Interviewer: What surface of the target does this antibody Fv cover?

Designer: The target is a BFN domain-containing protein from unclassified Armatimonadota. The Fv covers several strands and their loops, the end of a helix and the C-terminal tail. All structures and outcomes here are computed predictions and may not reflect real binding.

Interviewer: The target sequence is: MKVVGVYEHVEQGSGQPTAFVLLRDSRGRSVLIVIGKFEAMAISLALEGHSADRPLPYDLLNSVVEKMGGSVDRILIDDLWNNTYYAKVGLVVDGKSMEVDSRPSDAIALGLRAHARIYMAESVLEKAAVQEE

The starting Fv is: VH: DVQLQESGPSLVKPSQTLSLTCSVTGDSITYGYWSWIRKFPGNRLEYMGYVGYDGDTYYNPSLKSRISITRDTSKNQYYLDLNSVTTEDTATYYCANVYNGYWGQGTLVTVSA VL: DIVLTQSPATLSVTPGNSVSLSCRASQSVLFLLHWYQQKSHESPRLLIKAATVRASGIPSRFSGSGSGTDFTLSINSVETEDFGMYFCQQILSLPLTFGGGTKLEIK

Co-folded model of the target and the binder:
């Protein structure tokens, strides 16, 4: 999966924008995931290569992982249940693989900073993909 | 603050390769998606393809055998090569980051004997 | 490919009046549609992102609405600097595609 961008949408009559991250795989399948505004800002900054004036929590998390001798290896969005997406952050510390449960928004924000690959389970793509090529 | 600028020849002969450069300032091409789009006489726009932040490319199937998009991250530039051009490739060529809506000024390339 | 059909091709308006420009997609693009303005000899200028969100620096008289296959760009109280070409672009499906444009001109 590649992160295409972050977009906001205002539904008619609400006045409150909802933020989304757009993902696309190599076959052209696209998935939109609802995310929070702060996570959207963090993802947008990473996609544009911009630094905030102060480190964001995701910058700190990546730094902590690195200082402990590890790296963020991969992001896996592995479940969609009751309209909620679930993700795992894959870590490698001293050659050992570990997984940490995460919201997809946080995992993507962290993974982009660590240059980790983002994967999505086929079962999630079958439920969530909005278009085939 | 992001600026894209196309450069290259304005006249290319049929059967030659059209080669253009996009110079990007205000952002790094190691982030986002960097595209080529052309506008034909008559105002029809055609998406040609991109090079992505990780170096992966996409080419419109209509151009797949003729198009190549490459980059040089040390110069913050990306490039279009379109092989075996004909007069039907006469167009204004734009470099763009279309997901964020940044476009260059465009450069007219005429293919003529 | 997703075809975007813009209407009308030309729209004549007296400054101060409001207008609506239409873009229709051959299949759903959800809300993933951009609107651009392009004046003669200028780069396309992003007006509306993802159907409804004004880009930075765009006056509040511009607004976007719609989702799925039907989209509208509205300009409330058109000003003389608003005349030019307007394009829609979908960003959901590769290849990305553009509408044929609507020319906004003084009546």
């Amino acid at each position: 999966m590649k992160v295409v961008g972050v977009y906001e949408h205002v539904e008619q009559g609400s006045g409150q924008p909802t933020a989304f991250v757009l993902l696309r795989d190599s076959r052209g399948r696209s998935v939109l995931i609802v995310i929070g505004k702060f996570e959207a800002m963090a993802i947008s900054l990473a996609l544009e290569g911009h630094s905030a004036d102060r480190p964001l929590p995701y910058d700190l998390l990546n730094s902590v992982v690195e200082k402990m001798g590890g790296s963020v290896d991969r992001i896996l969005i592995d479940d969609l249940w009751n309209n909620t997406y679930y993700a795992k952050v894959g870590l490698v510390v001293d050659g050992k693989s570990m997984e940490v449960d995460s919201r997809p928004s946080d995992a993507i924000a962290l993974g982009l900073r660590a240059h980790a690959r983002i994967y999505m389970a086929e079962s999630v793509l079958e439920k969530a993909a909005v278009q085939e090529e | 603050d992001v600026q894209l600028q196309e450069s290259g020849p304005s006249l290319v002969k049929p059967s030659q390769t059209l080669s253009l450069t996009c110079s990007v300032t205000g952002d790094s091409i190691t982030y986002g998606y960097w595209s080529w789009i052309r506008k034909f006489p008559g105002n029809r726009l055609e998406y040609m393809g991109y090079v992505g932040y990780d170096g992966d490319t996409y080419y419109n199937p209509s151009l797949k055998s003729r198009i190549s998009i490459t980059r040089d991250t040390s110069k913050n530039q990306y490039y279009l090569d379109l092989n075996s051009v004909t007069t039907e490739d006469t167009a204004t060529y734009y470099c763009a980051n279309v997901y964020n809506g940044y476009w260059g000024q465009g450069t007219l390339v005429t293919v003529s004997a | 490919d997703i075809v975007l059909t813009q209407s009308p091709a030309t729209l004549s308006v007296t400054p101060g009046n409001s207008v609506s420009l239409s873009c229709r997609a051959s299949q759903s693009v959800l809300f993933l549609l951009h609107w651009y303005q392009q004046k003669s000899h200028e780069s396309p200028r992003l007006l509306i992102k993802a159907a409804t969100v004004r880009a930075s620096g765009i006056p509040s008289r511009f607004s976007g609405s719609g989702s799925g296959t039907d989209f509208t760009l509205s300009i409330n109280s058109v000003e003389t600097e608003d005349f030019g070409m307007y394009f829609c672009q979908q960003i959901l499906s590769l290849p990305l595609t553009f509408g044929g444009g609507t020319k906004l001109e003084i009546k």

Numbering is sequential along each chain. H: and L: mark the heavy and light chains, and unprefixed residues are the target's. If I introduce L:L30A, does predicted binding go down?

Designer: No, it holds steady. This CDR-L1 leucine rests against L32 and V130, which alanine only grazes, so that hydrophobic contact seems dispensable. The start remains the working design.

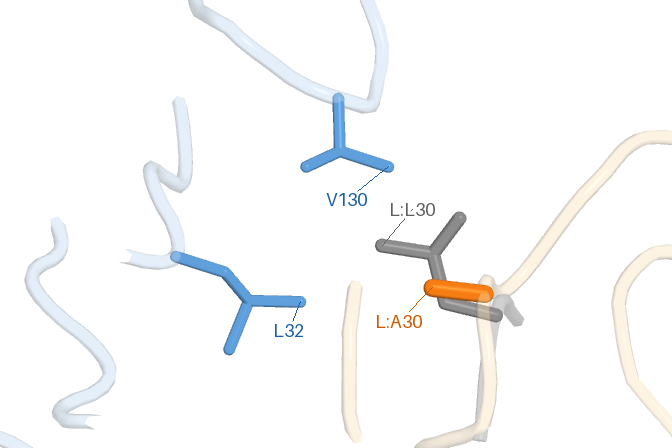
L:L30A near L32 and V130, with the old side chain gray, the new one orange and target residues blue. Dashes in these pictures mark polar contacts in a single prediction; the text follows the consensus of the predictions, so the two can differ.

Interviewer: Does the H:Y58D/H:Y99H/L:T52I/L:L92I mutant hold onto the target as well as before?

Designer: No, it is predicted to hold on less well and is dropped. In CDR-H3, histidine hydrogen-bonds to Y7 but loses tyrosine's contact with V4 and bond to R24. L:I52 settles against H9 and V10, L:I92 keeps leucine's contacts, and H:58 has no steady partner either way. No single substitution can be blamed.

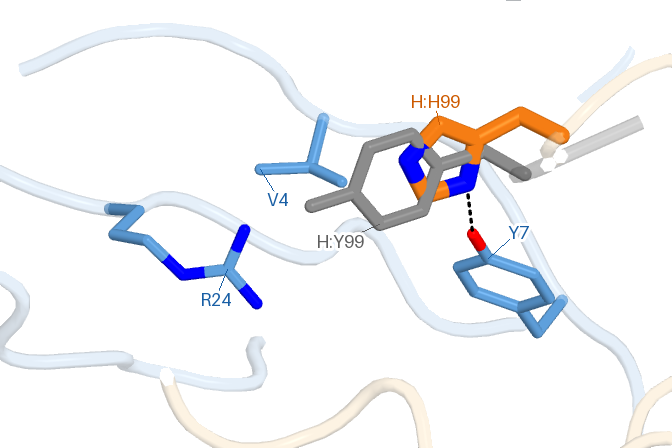
H:Y99H with V4, Y7 and R24.

Interviewer: Can H:Y31M/L:F31L be regarded as beneficial?

Designer: No, it is predicted to be severely detrimental. H:Y31 in CDR-H1 lies against L47, E48 and G49 at the helix end, while L:F31 in CDR-L1 covers H9, F20 and L32. With both rings replaced, no reliable complex emerges, so their roles can't be separated.

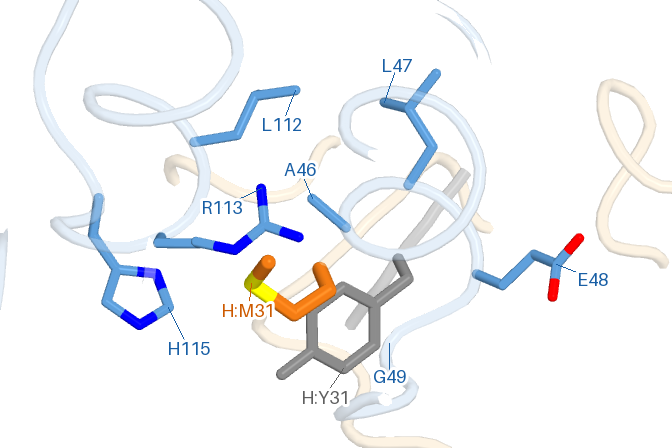
H:Y31M near L47, E48 and G49.

Interviewer: If I introduce H:D27I/L:L30A/L:L94A/L:P95N, does binding go down?

Designer: No, predicted binding goes up, and this becomes the working design. In CDR-H1, isoleucine leans on E48, which aspartate hardly reaches, and removing an acid near that glutamate may help. L:A30 leaves the interface, L:A94 in CDR-L3 loosens its contact with R24, and L:95 still has no steady partner. The credit belongs to the set.

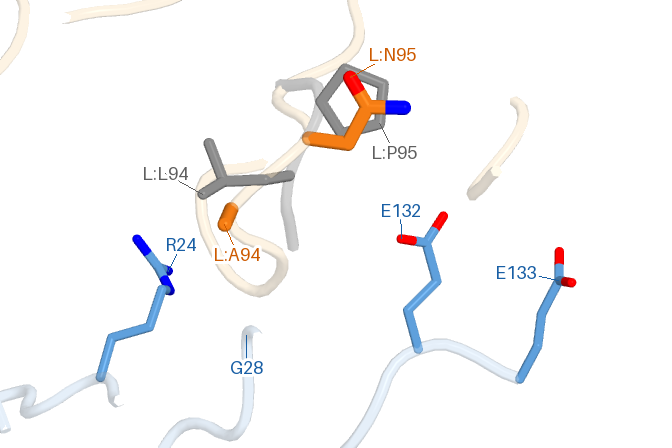
L:L94A/L:P95N near R24, G28 and E132.

Interviewer: Does L:F31Y/L:A50I hold on as well?

Designer: No, the expected hold is weaker, so it isn't kept. Tyrosine retains H9 but loses F20 and L32. Isoleucine in CDR-L2 extends alanine's contact with Y7 to H9 and F20. The larger side chains may compete for the same patch.

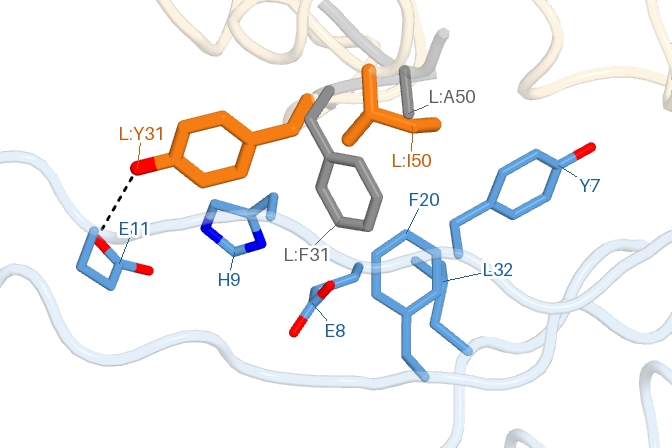
L:F31Y/L:A50I with Y7, H9, F20 and L32.

Interviewer: Is L:V53P beneficial?

Designer: No, it is predicted to be inconsequential. Proline in CDR-L2 only brushes E8, where valine sits snugly, and L:K49 picks up Y7. The valine contact seems to matter little, and the working design is unchanged.

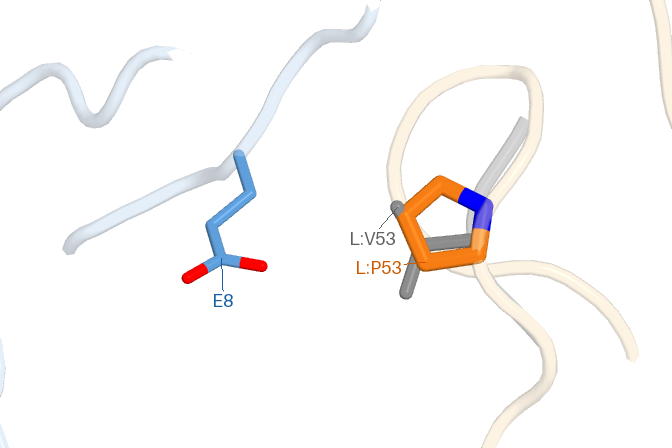
L:V53P beside E8.

Interviewer: With L:F31Q/L:S93E, does binding go down?

Designer: Yes, predicted binding drops sharply, and the Fv can't be placed with confidence. Glutamine replaces the ring over H9, F20 and L32. Glutamate replaces a CDR-L3 serine touching E132, which could cause repulsion, though neither substitution is isolated here.

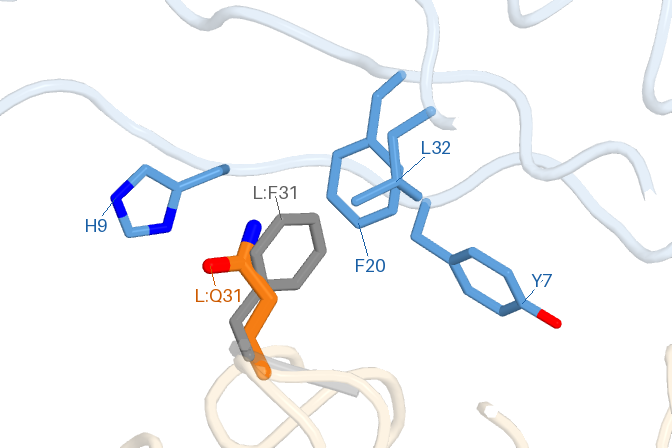
L:F31Q near H9, F20 and L32.

Interviewer: Does H:I27Y hold on as well as before?

Designer: Yes, about as well in the prediction. Tyrosine keeps the contact with E48 and adds a hydrogen bond to its backbone, with no net gain. Either uncharged side chain seems acceptable, and isoleucine stays.

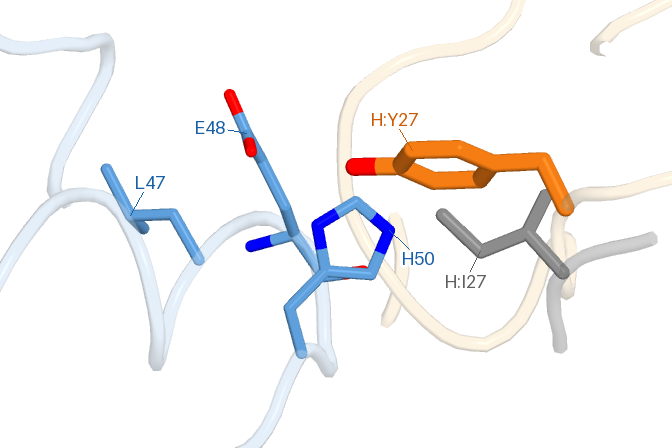
H:I27Y near L47, E48 and H50.

Interviewer: Can H:N100K/L:F31M/L:T52F/L:L92Y be considered beneficial?

Designer: No, it is predicted to be highly detrimental, with no dependable placement. Beforehand, H:N100 skims E48, L:T52 skims E8 through V10, and L:F31 covers its usual patch. L:L92 touches V130 while its backbone bonds to R24 and S30. Bulkier replacements might crowd these sites, but the cause is unresolved.

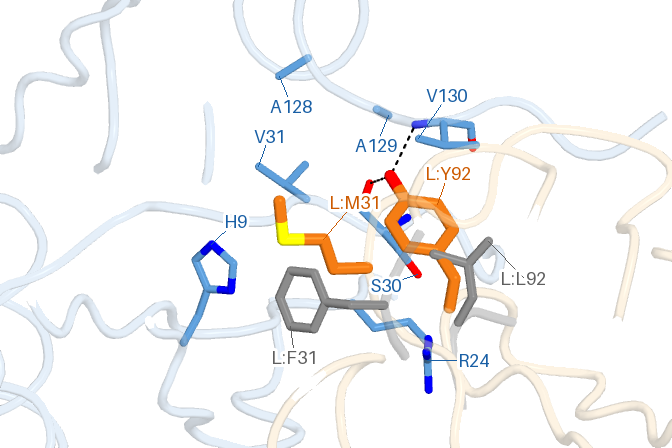
L:L92Y/L:F31M with H9, R24, S30 and V130.

Interviewer: If I introduce H:Y33I/H:Y99H, does binding drop?

Designer: No, it is predicted to rise, giving a new working design. Isoleucine in CDR-H1 gives up tyrosine's bond to the V3 backbone and nestles against K2 and V4. Histidine keeps V4 and adds both packing and a hydrogen bond with Y7, while H:Y53 gains K2. H:Y99H also appears in an earlier, weaker mutant, so its value may depend on the accompanying residues.

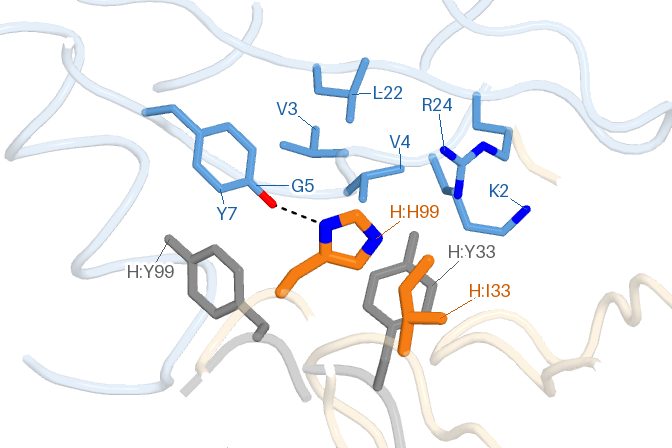
H:Y99H/H:Y33I with K2, V3, V4 and Y7.

Interviewer: Does H:Y50L/H:G52N/H:Y53F/L:L92V keep its hold?

Designer: No, the predicted hold is far weaker. In CDR-H2, leucine loses H:Y50's contact with R24, and phenylalanine stays against K2 but loses H:Y53's bond to the V3 backbone. H:N52, like glycine, scarcely reaches K2. L:V92 preserves the backbone bonds and V130 contact, although L:Q27 loses its bond to Q131. The missing tyrosines are plausible causes, and both stay in the working design.

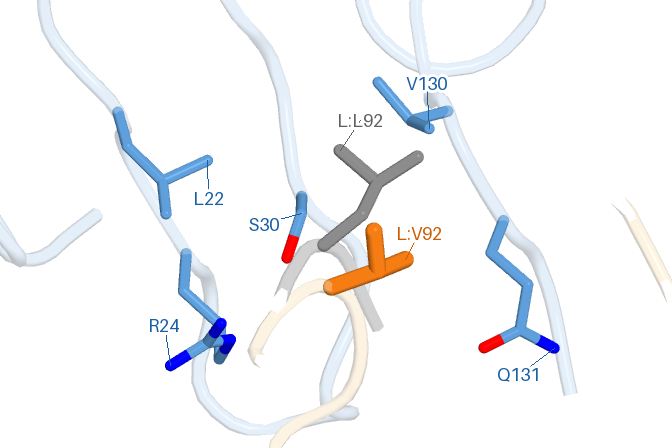
L:L92V with R24, S30, V130 and Q131.

Interviewer: Is H:D56S/H:H99F beneficial?

Designer: No, it is expected to be detrimental and is set aside. Phenylalanine keeps V4 but loses Y7, having no ring nitrogen for the hydrogen bond. Serine in CDR-H2 bonds to K2, which aspartate only brushes in this model, while H:D54 loses its packing against K2.

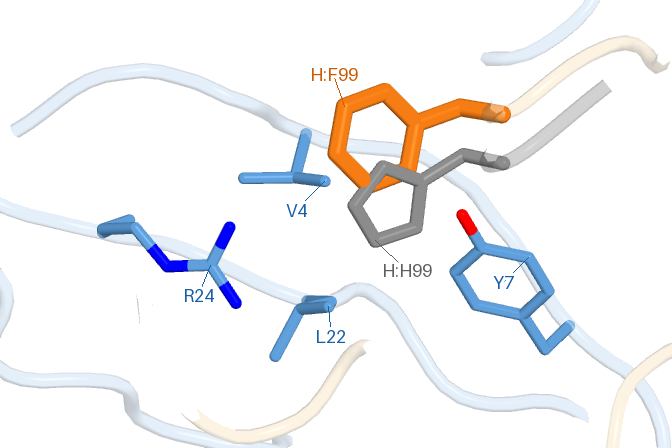
H:H99F with V4, Y7 and R24.

Interviewer: With H:D56S alone, does binding go down?

Designer: Yes, it drops in the prediction, so the pair's loss needn't come from phenylalanine. Serine again bonds to K2, and H:D54 again loses packing there. Aspartate, which forms a salt bridge with K2 in the starting model, probably suits that lysine through its charge. It stays.

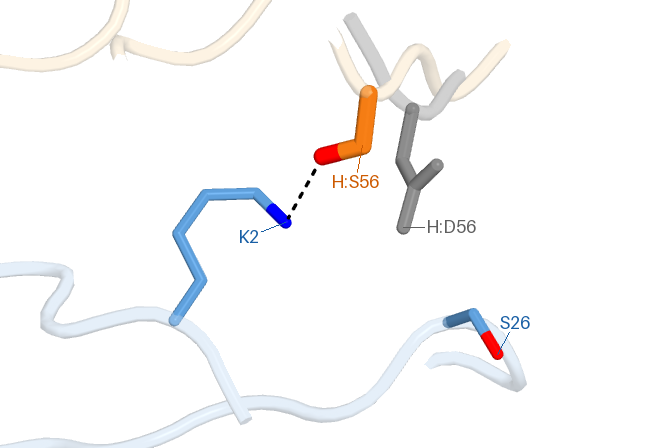
H:D56S near K2 and S26.

Interviewer: Does H:Y31L/H:Y50K/H:G52K/L:F31Y hold on as well?

Designer: No, it is predicted to hold far less well, and no trustworthy arrangement is found. It removes the tyrosines facing the helix end and R24, and alters the ring over F20. It also puts lysines near R24 and K2, where like charges could repel. The individual effects are unknown.

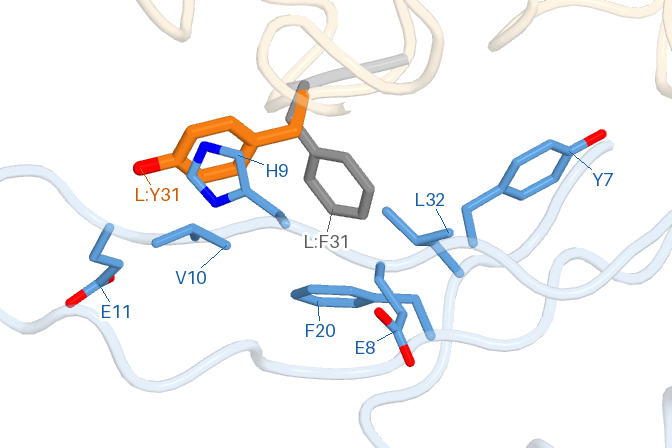
L:F31Y, laid onto the earlier design's pose, with H9, F20 and L32.

Interviewer: Can L:F31S be regarded as beneficial?

Designer: Yes, it is predicted to be beneficial and is carried forward. Serine keeps H9 and gives up F20 and L32, while L:T52 gains a hydrogen bond to the V10 backbone. Perhaps the small side chain lets CDR-L2 settle closer. The ring is dispensable here, and since every other replacement at L:31 comes with additional substitutions, those losses can't be pinned on this position.

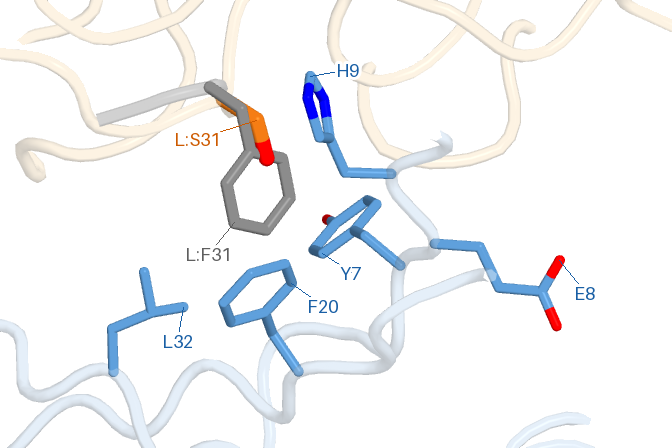
L:F31S with H9, F20 and L32.

Interviewer: Which design is best overall?

Designer: That one, with H:D27I/H:Y33I/H:Y99H/L:L30A/L:F31S/L:L94A/L:P95N. It is predicted to bind far better than the start, with a confidently modelled interface.

Its sequence is: VH: DVQLQESGPSLVKPSQTLSLTCSVTGISITYGIWSWIRKFPGNRLEYMGYVGYDGDTYYNPSLKSRISITRDTSKNQYYLDLNSVTTEDTATYYCANVHNGYWGQGTLVTVSA VL: DIVLTQSPATLSVTPGNSVSLSCRASQSVASLLHWYQQKSHESPRLLIKAATVRASGIPSRFSGSGSGTDFTLSINSVETEDFGMYFCQQILSANLTFGGGTKLEIK

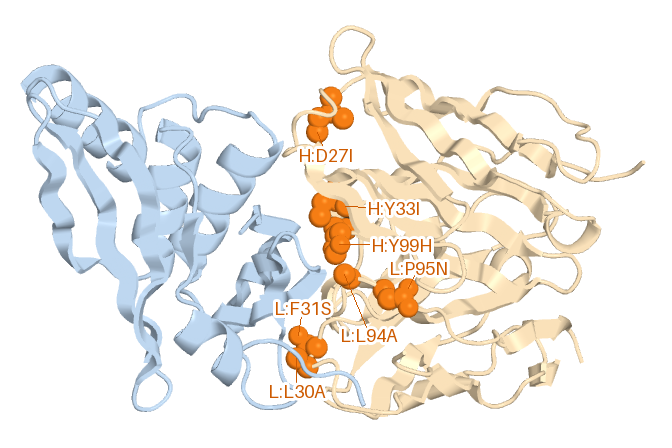
The final complex, with the target pale blue, the binder pale orange and side chains that differ from the start as orange spheres.

Interviewer: What does this target want from a binder?

Designer: The predictions favor acidic H:D54 and H:D56 around K2, with hydrophobic H:I33 against K2 and V4. Y7 is met by the hydrogen-bonding ring of H:H99 and by nonpolar L:L32, L:A50 and L:I91. The backbone of L:92 bonds to R24 and S30, and L:Q27 and L:S93 offer neutral polar partners for the tail.

They also favor small L:S31 beside H9 and an uncharged H:27 beside E48. Tyrosines at H:31, H:50 and H:53 serve the helix end, R24 and the V3 backbone, although none is tested alone.

The clearest thing to avoid is trading the H:56 acid for serine. Combined mutants also argue, less firmly, against lysines facing K2 or R24, an acid at L:93 facing E132, and added bulk around F20. Extra contacts alone don't guarantee a better prediction.